Client: Which surface does my minibinder cover on its target, a DUF3085 domain-containing protein from Myxococcia?

Target sequence: MIKATDIADGIVLHLDPDELEAGGGRCSASGAGRVQGSHFFVCIASDERSGNWVPLFSAPGPGRELVPNEAKSGHPRWCESATWYPSDQVWQAPHAAAIAAAIAGGDLSGAGVRNALSEAGVDLIYAAALG

Starting binder: LEEILIIHKEILKKLEAIYQKLKKIKEKSKSKKIIKIIKFLEGIYLKIVRFLREIYKATIKEMNKEEQ

Predicted structure:
Amino acid sequence: MIKATDIADGIVLHLDPDELEAGGGRCSASGAGRVQGSHFFVCIASDERSGNWVPLFSAPGPGRELVPNEAKSGHPRWCESATWYPSDQVWQAPHAAAIAAAIAGGDLSGAGVRNALSEAGVDLIYAAALG
Amino acid sequence: LEEILIIHKEILKKLEAIYQKLKKIKEKSKSKKIIKIIKFLEGIYLKIVRFLREIYKATIKEMNKEEQ
Repeated sequence: MIKATDIADGIVLHLDPDELEAGGGRCSASGAGRVQGSHFFVCIASDERSGNWVPLFSAPGPGRELVPNEAKSGHPRWCESATWYPSDQVWQAPHAAAIAAAIAGGDLSGAGVRNALSEAGVDLIYAAALG
Repeated sequence: LEEILIIHKEILKKLEAIYQKLKKIKEKSKSKKIIKIIKFLEGIYLKIVRFLREIYKATIKEMNKEEQ
């Protein structure tokens, strides 16, 4: 089970964005741009209360760039999948909202799995999302 | 503190635009020398971005203290 103290820059969780919003998370994108359904999200900045998260997509698209697989660590489903990061969507969420969204997001939020992105990978996504 | 975030965002926008231009040059180039130079510049970009991300995190943390 994910605890608030587990949330740090580079953690990757499978989150349900509806649950993330229900817990007080806020998304910078509106309408059709807002992520739908459970996705991997990466934490790009965190403090003791809250974190900034970027959803990752299984398909390319405008403004999306490939996450380098060499920056990934953890479960093979994360490490070996092709994923893309956007430039137009960032979330801010209390840690409790992220935990609830991870439980609702499914099996990849389960105990014993520490999916992560290296600092270099986080820096790339941070610059795209907040630049 | 809010002004620091505005300046931070402006700097980051310019750096991201430079990075995108470097990637386009790298994609078009057939010269191994040019590609090597671009990769070196991309490394410098990432170091600067790391520094900016630490500033962002510190600024947000300080803003949270002021709300208390």

Consultant: Its two helices lie over the target helix that carries E119, D123, Y126 and A127, and reach nearby strands and loops at target D9, A45, D47 and E65. The surface mixes acidic side chains with nonpolar patches. Every structure and outcome here is computed, and none is measured.

Client: Does the first candidate, H8->N/E16->R in the binder, compromise binding?

Consultant: No, it's a predicted improvement, and it becomes the running best. On the first helix, E16 sits near target E65, like charge against like. R16 forms a salt bridge there and also rests against target A127 and A128. N8 keeps the histidine's hydrogen bond to target Y126 with less packing. The charge reversal is a plausible cause, though the substitutions arrive together.

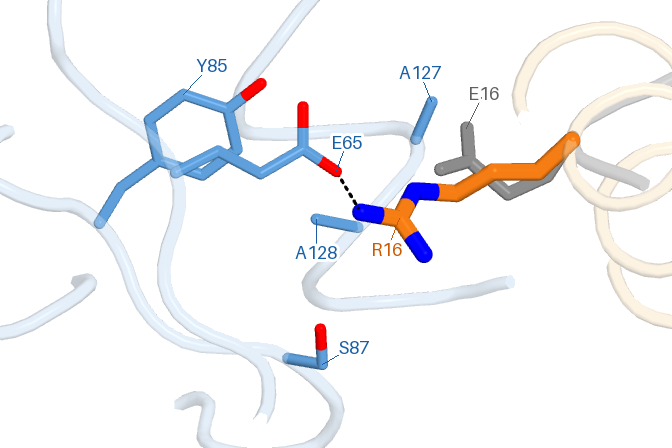
E16->R near target E65, A127 and A128, with the old side chain gray, the new one orange and target residues blue. The close-ups each come from a single predicted structure, whose polar contacts are dashed; the description keeps to bonds found in a majority of the models.

Client: Would K13->R/R16->Y be considered affinity-maturing?

Consultant: No, it erodes predicted affinity. R13 touches target G131 just as lysine does. Y16 still lies against target A127 and A128, but offers target E65 only a neutral hydrogen bond, which may be a poor trade for the salt bridge.

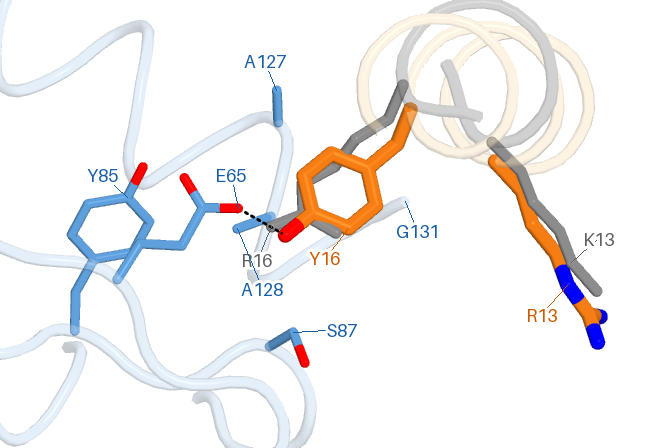
K13->R/R16->Y near target E65, A127, A128 and G131.

Client: Is Y45->F/Y56->L enhancing, neutral or detrimental?

Consultant: Strongly detrimental in the prediction, which finds no reliable bound arrangement. Both positions are on the second helix. Y45 only grazes target A127, whereas Y56 nestles among target A45, N52, Y126 and L130 and hydrogen-bonds to that asparagine. Leucine lacks both ring and hydroxyl, making it the likelier cause.

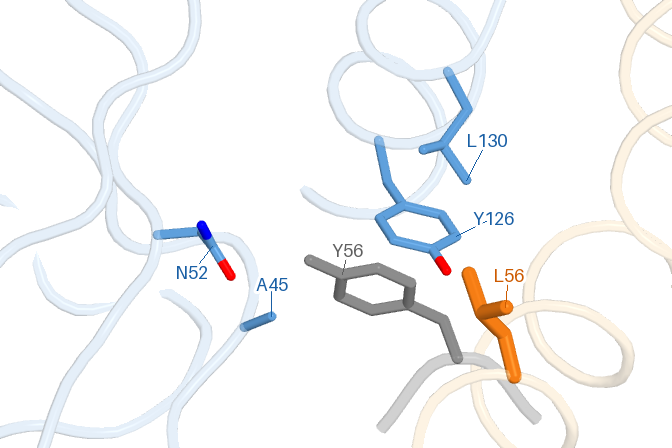
Y56->L near target A45, N52, Y126 and L130.

Client: Does N8->H/F51->V impair binding?

Consultant: Yes, predicted binding is impaired. Restoring histidine keeps the hydrogen bond to target Y126 and adds packing, while position 51 has no lasting target contact with either residue. The contacts don't explain the decline.

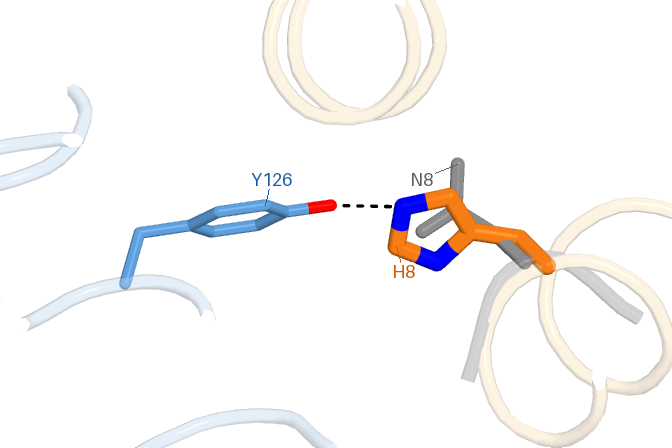
N8->H beside target Y126.

Client: How does R16->Y/N64->K alter the interaction?

Consultant: The modelled interaction is greatly diminished. Late in the second helix, K64 replaces a hydrogen bond to target D47 with a salt bridge and also bonds to target S50. However, Y16 loses target E65 and A127, keeping only A128, and binder Y56 stops packing against target N52. The new charge pair apparently cannot make up for those losses.

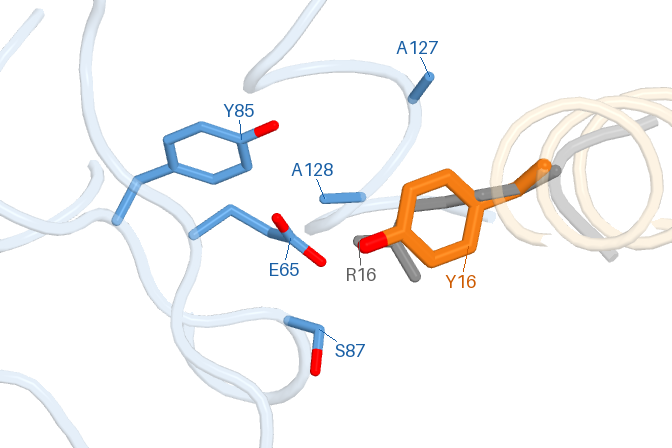
R16->Y near target E65, A127 and A128.

Client: Does R16->Q/E54->L compromise binding relative to the running best?

Consultant: No, it roughly matches it in the prediction, and the running best stands. Q16 gives up the bridge to target E65 and merely brushes target A127 and A128. L54 makes no persistent contact, but removes a negative charge from beside target E119. A loss and a relief may be cancelling.

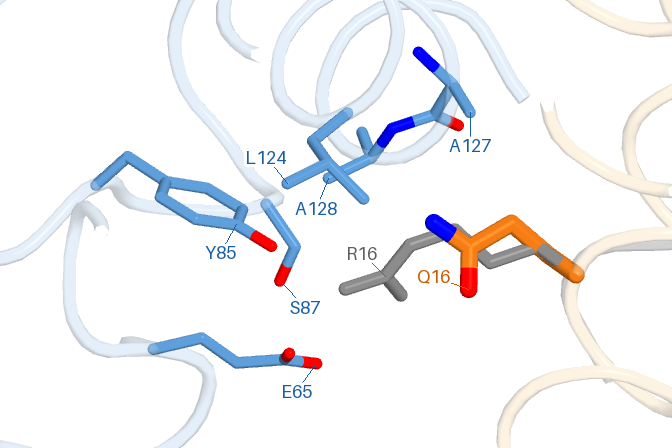
R16->Q near target E65, A127 and A128.

Client: Would R16->K/Y19->I mature affinity?

Consultant: No, predicted affinity falls sharply, with no trustworthy placement of the binder. Lysine keeps the charge but lacks arginine's reach and broad hydrogen-bonding tip. Isoleucine replaces a ring that only skims target L124. Since glutamine is tolerated at 16 in another pairing, losing arginine is an incomplete explanation.

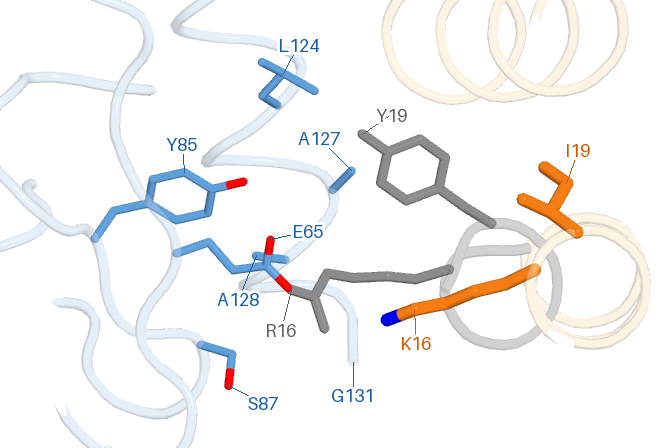
R16->K/Y19->I near target E65, L124, A127 and A128.

Client: How would you classify K23->Y/R53->F?

Consultant: As severely detrimental, since the model no longer settles on a convincing complex. K23 pairs with target E65. R53, midway along the second helix, bridges target D9, E119 and D123, hydrogen-bonds to the target's I44 backbone, and lies against its V122 and Y126. Phenylalanine can supply none of those polar bonds, though the lost lysine may matter too.

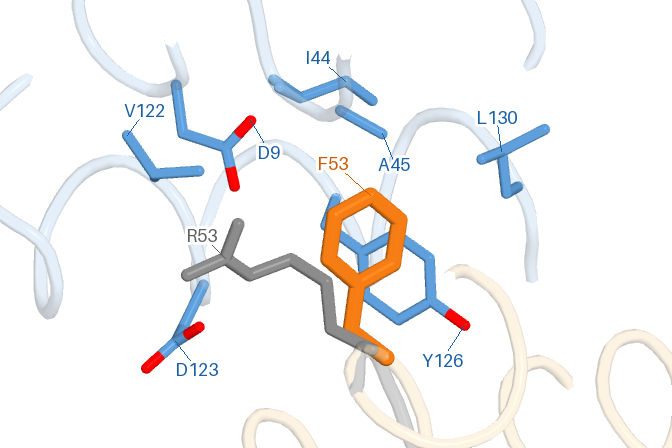
R53->F laid onto the running best's pose, near target D9, I44, V122, D123 and Y126.

Client: Is binding impaired by K13->E/V49->A?

Consultant: Yes, it is expected to weaken. E13 still touches target G131. V49 fits against target D123, Y126 and A127, but the smaller alanine reaches only the aspartate. Binder L12 also loses target L130, and R16 leaves target E65 for the backbone of target A127 and A128. An underfilled interface may be letting the neighbours shift.

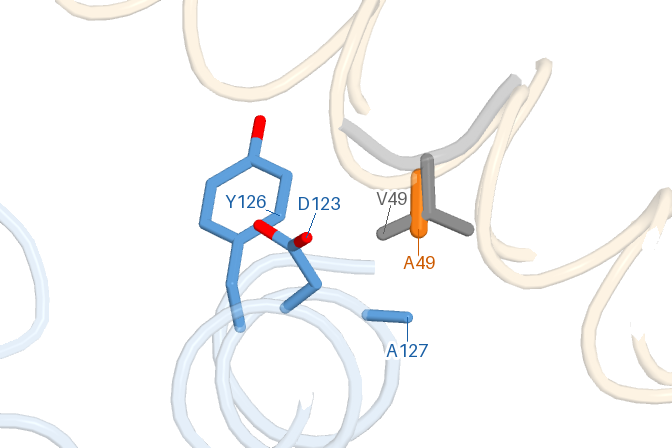
V49->A near target D123, Y126 and A127.

Client: What does Y56->L/K57->F do to the interaction?

Consultant: It greatly diminishes the predicted interaction, leaving no dependable pose. Besides removing the tyrosine's ring and hydroxyl, it takes away K57, which bridges target D9 and leans on target A45. Both candidates with L56 fare this way, which points to Y56 without isolating it.

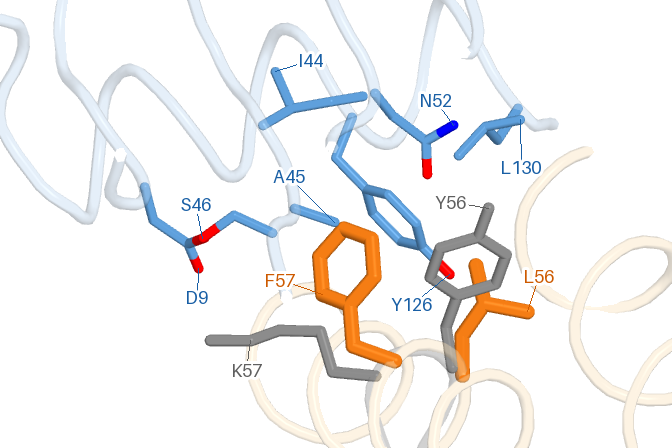
Y56->L/K57->F laid onto the running best's pose, near target D9, A45, N52, Y126 and L130.

Client: Does V49->I/L52->A compromise binding?

Consultant: Yes, heavily, according to the prediction. I49 keeps target D123 and A127 but loses Y126, while A52 retains the backbone hydrogen bond to that tyrosine. Binder L12 pulls away from target A127 and L130, and R16 from target A127. Extra bulk at 49 and less at 52 may disturb how the helices sit together.

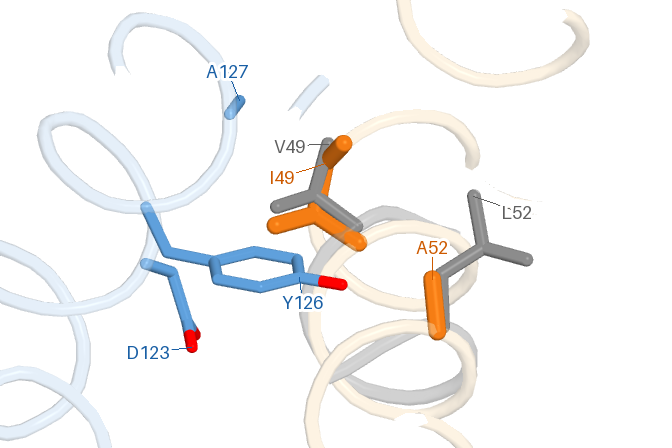
V49->I/L52->A near target D123, Y126 and A127.

Client: Would L52->D/E67->D count as affinity-maturing?

Consultant: No, computed affinity drops. D52 hydrogen-bonds to target Y126 and packs against it, and binder K9 gains a bond to the target's L130 backbone. Yet N8 loses its bond to target Y126, and L12 loses that ring and target A127. Position 67 stays clear of the target, so I suspect the charge at 52 unsettles a nonpolar cluster.

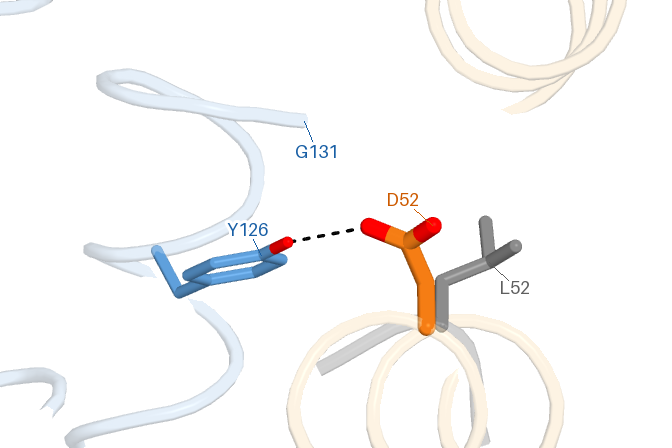
L52->D near target Y126 and G131.

Client: Enhancing, neutral or detrimental: K13->Q/Q20->F?

Consultant: Enhancing, by prediction, and this becomes the running best. Q13 keeps the lysine's contact with target G131. Further along the first helix, F20 exchanges a hydrogen bond to target E65 for packing against it. Covering the glutamate's carbon chain may be worth more than an exposed polar bond, but neither substitution appears alone.

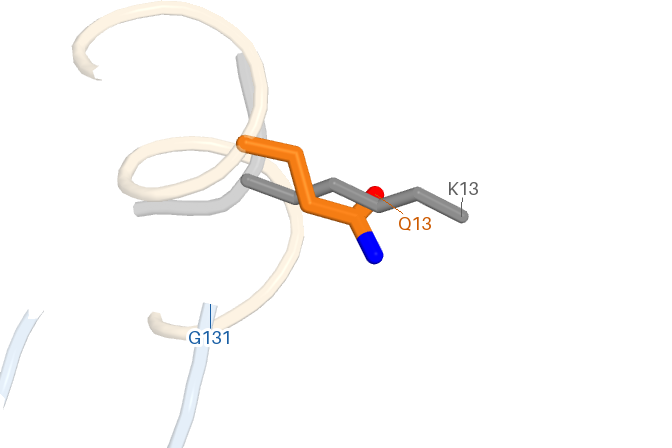
K13->Q beside target G131.

Client: Does Y19->F/R53->K impair binding?

Consultant: Yes, predicted binding is badly impaired. F19 rests more firmly on target L124. K53 keeps target D9, Y126 and the I44 backbone and gains A45, but loses E119, V122 and D123. Binder N8 and V49 also lose target Y126, and R16 its bridge to target E65. Lysine's compact tip probably cannot span the acids that arginine does.

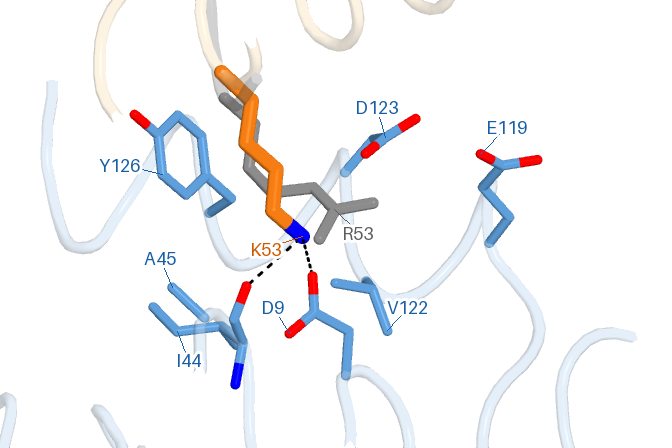
R53->K near target D9, I44, E119, D123 and Y126.

Client: How is the interaction altered by E42->M/K47->E?

Consultant: The modelled interaction is essentially unaltered, so these aren't carried forward. Neither position on the second helix engages the target consistently, before or after. Binder Y19 gains packing against target L124, to no evident benefit.

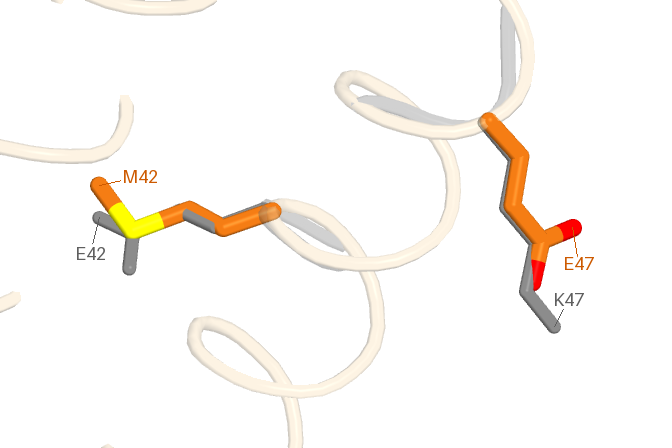
E42->M/K47->E, with no target residue close enough to be drawn.

Client: Does V49->I/R53->I compromise binding relative to the running best?

Consultant: Yes, predicted binding suffers greatly, and the binder shifts position. I49 makes only glancing contact with target D123 and L124. I53 packs against target D123 and Y126 but forms none of arginine's polar bonds. Binder N8 and L12 lose target Y126, and new contacts from K9, Q13 and Y19 don't appear to compensate.

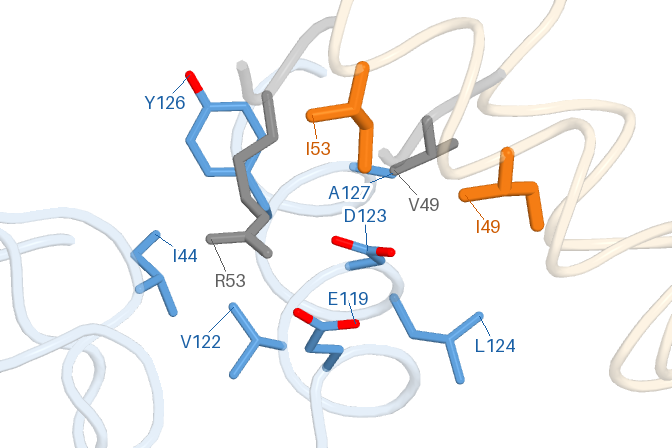
V49->I/R53->I near target E119, D123, L124 and Y126.

Client: Is F20->S/L46->F an affinity-maturing change?

Consultant: No, it erodes predicted affinity steeply. The small S20 loses contact with target E65, and binder R16 loses its salt bridge there. F46 meets target L124 as leucine does. The ring at 20 may help hold the charge pair in place, although added bulk at 46 could also be responsible.

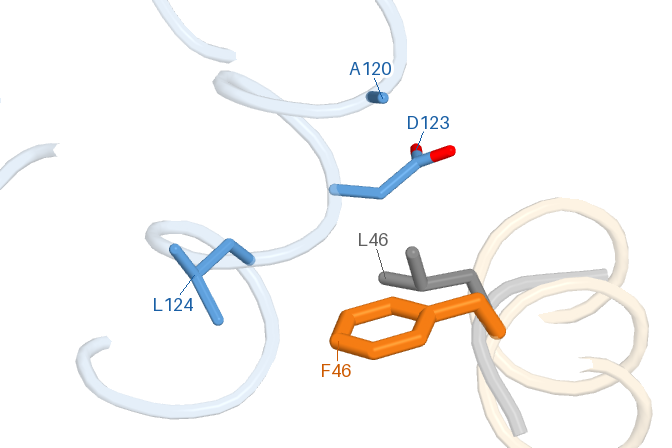
L46->F near target A120, D123 and L124.

Client: How do you classify E54->R/N64->E?

Consultant: It is predicted to be enhancing, and becomes the running best. R54 turns repulsion from target E119 into a salt bridge. E64 gives up the hydrogen bond to target D47 and sits unfavorably near its charge, but gains a hydrogen bond to target S50 and a backbone one with target R49. Either substitution could contribute.

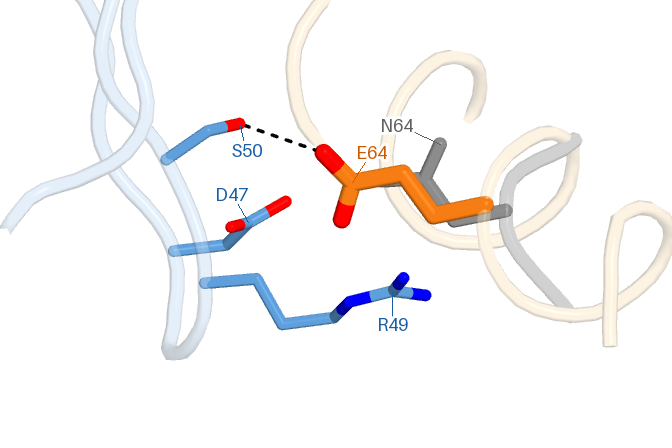
N64->E near target D47, R49 and S50.

Client: Does R16->I/R54->Y impair binding?

Consultant: Yes, severely in the prediction, which yields no credible docking. The salt bridges to target E65 and E119 both depend on these arginines, and neither replacement carries a charge. Losing an anchor on each helix at once is a reasonable explanation.

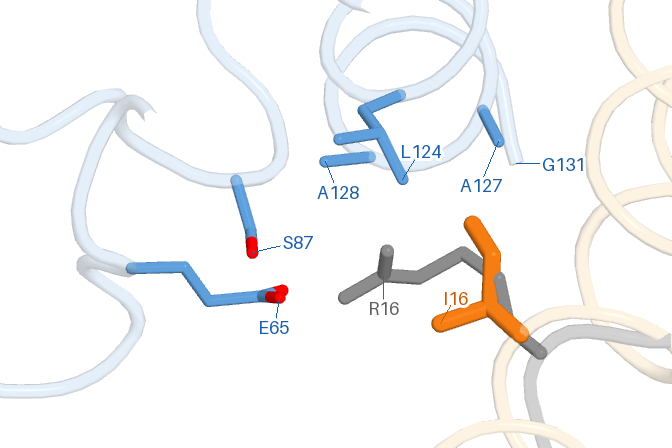
R16->I laid onto the running best's pose, near target E65, A127 and A128.

Client: Which design is best overall?

Consultant: The one carrying H8->N/K13->Q/E16->R/Q20->F/E54->R/N64->E. It is predicted to bind far better than the starting design, with a confidently modelled interface.

Final binder: LEEILIINKEILQKLRAIYFKLKKIKEKSKSKKIIKIIKFLEGIYLKIVRFLRRIYKATIKEMEKEEQ

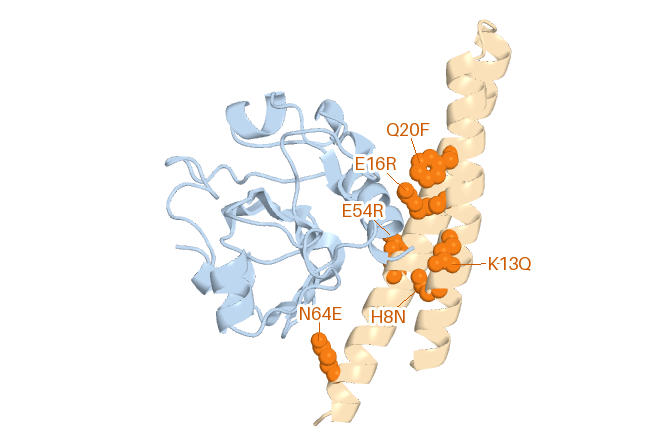
The whole final complex, with the target pale blue, the binder pale orange and side chains that differ from the start as orange spheres.

Client: What does this target want from a binder?

Consultant: The predictions favor a snug nonpolar centre bordered by long, positive side chains. Binder L12, V49 and Y56 cover the patch formed by target Y126, A127 and L130, with N8 and the L52 backbone hydrogen-bonding to that tyrosine and L46 against target L124. Binder R53 ties together target D9, E119 and D123, supported by R50, R54 and K57. On the first helix, R16 pairs with target E65 while F20 packs against it. Binder E64 adds hydrogen bonds at the edge.

They disfavor replacing R53, even with lysine, putting leucine at 56, resizing V49, or making L52 small or charged. Acids at 16 and 54 face target acids and are best avoided, while 42 and 47 appear tolerant. Because the substitutions come in pairs, each preference is an inference about predicted binding.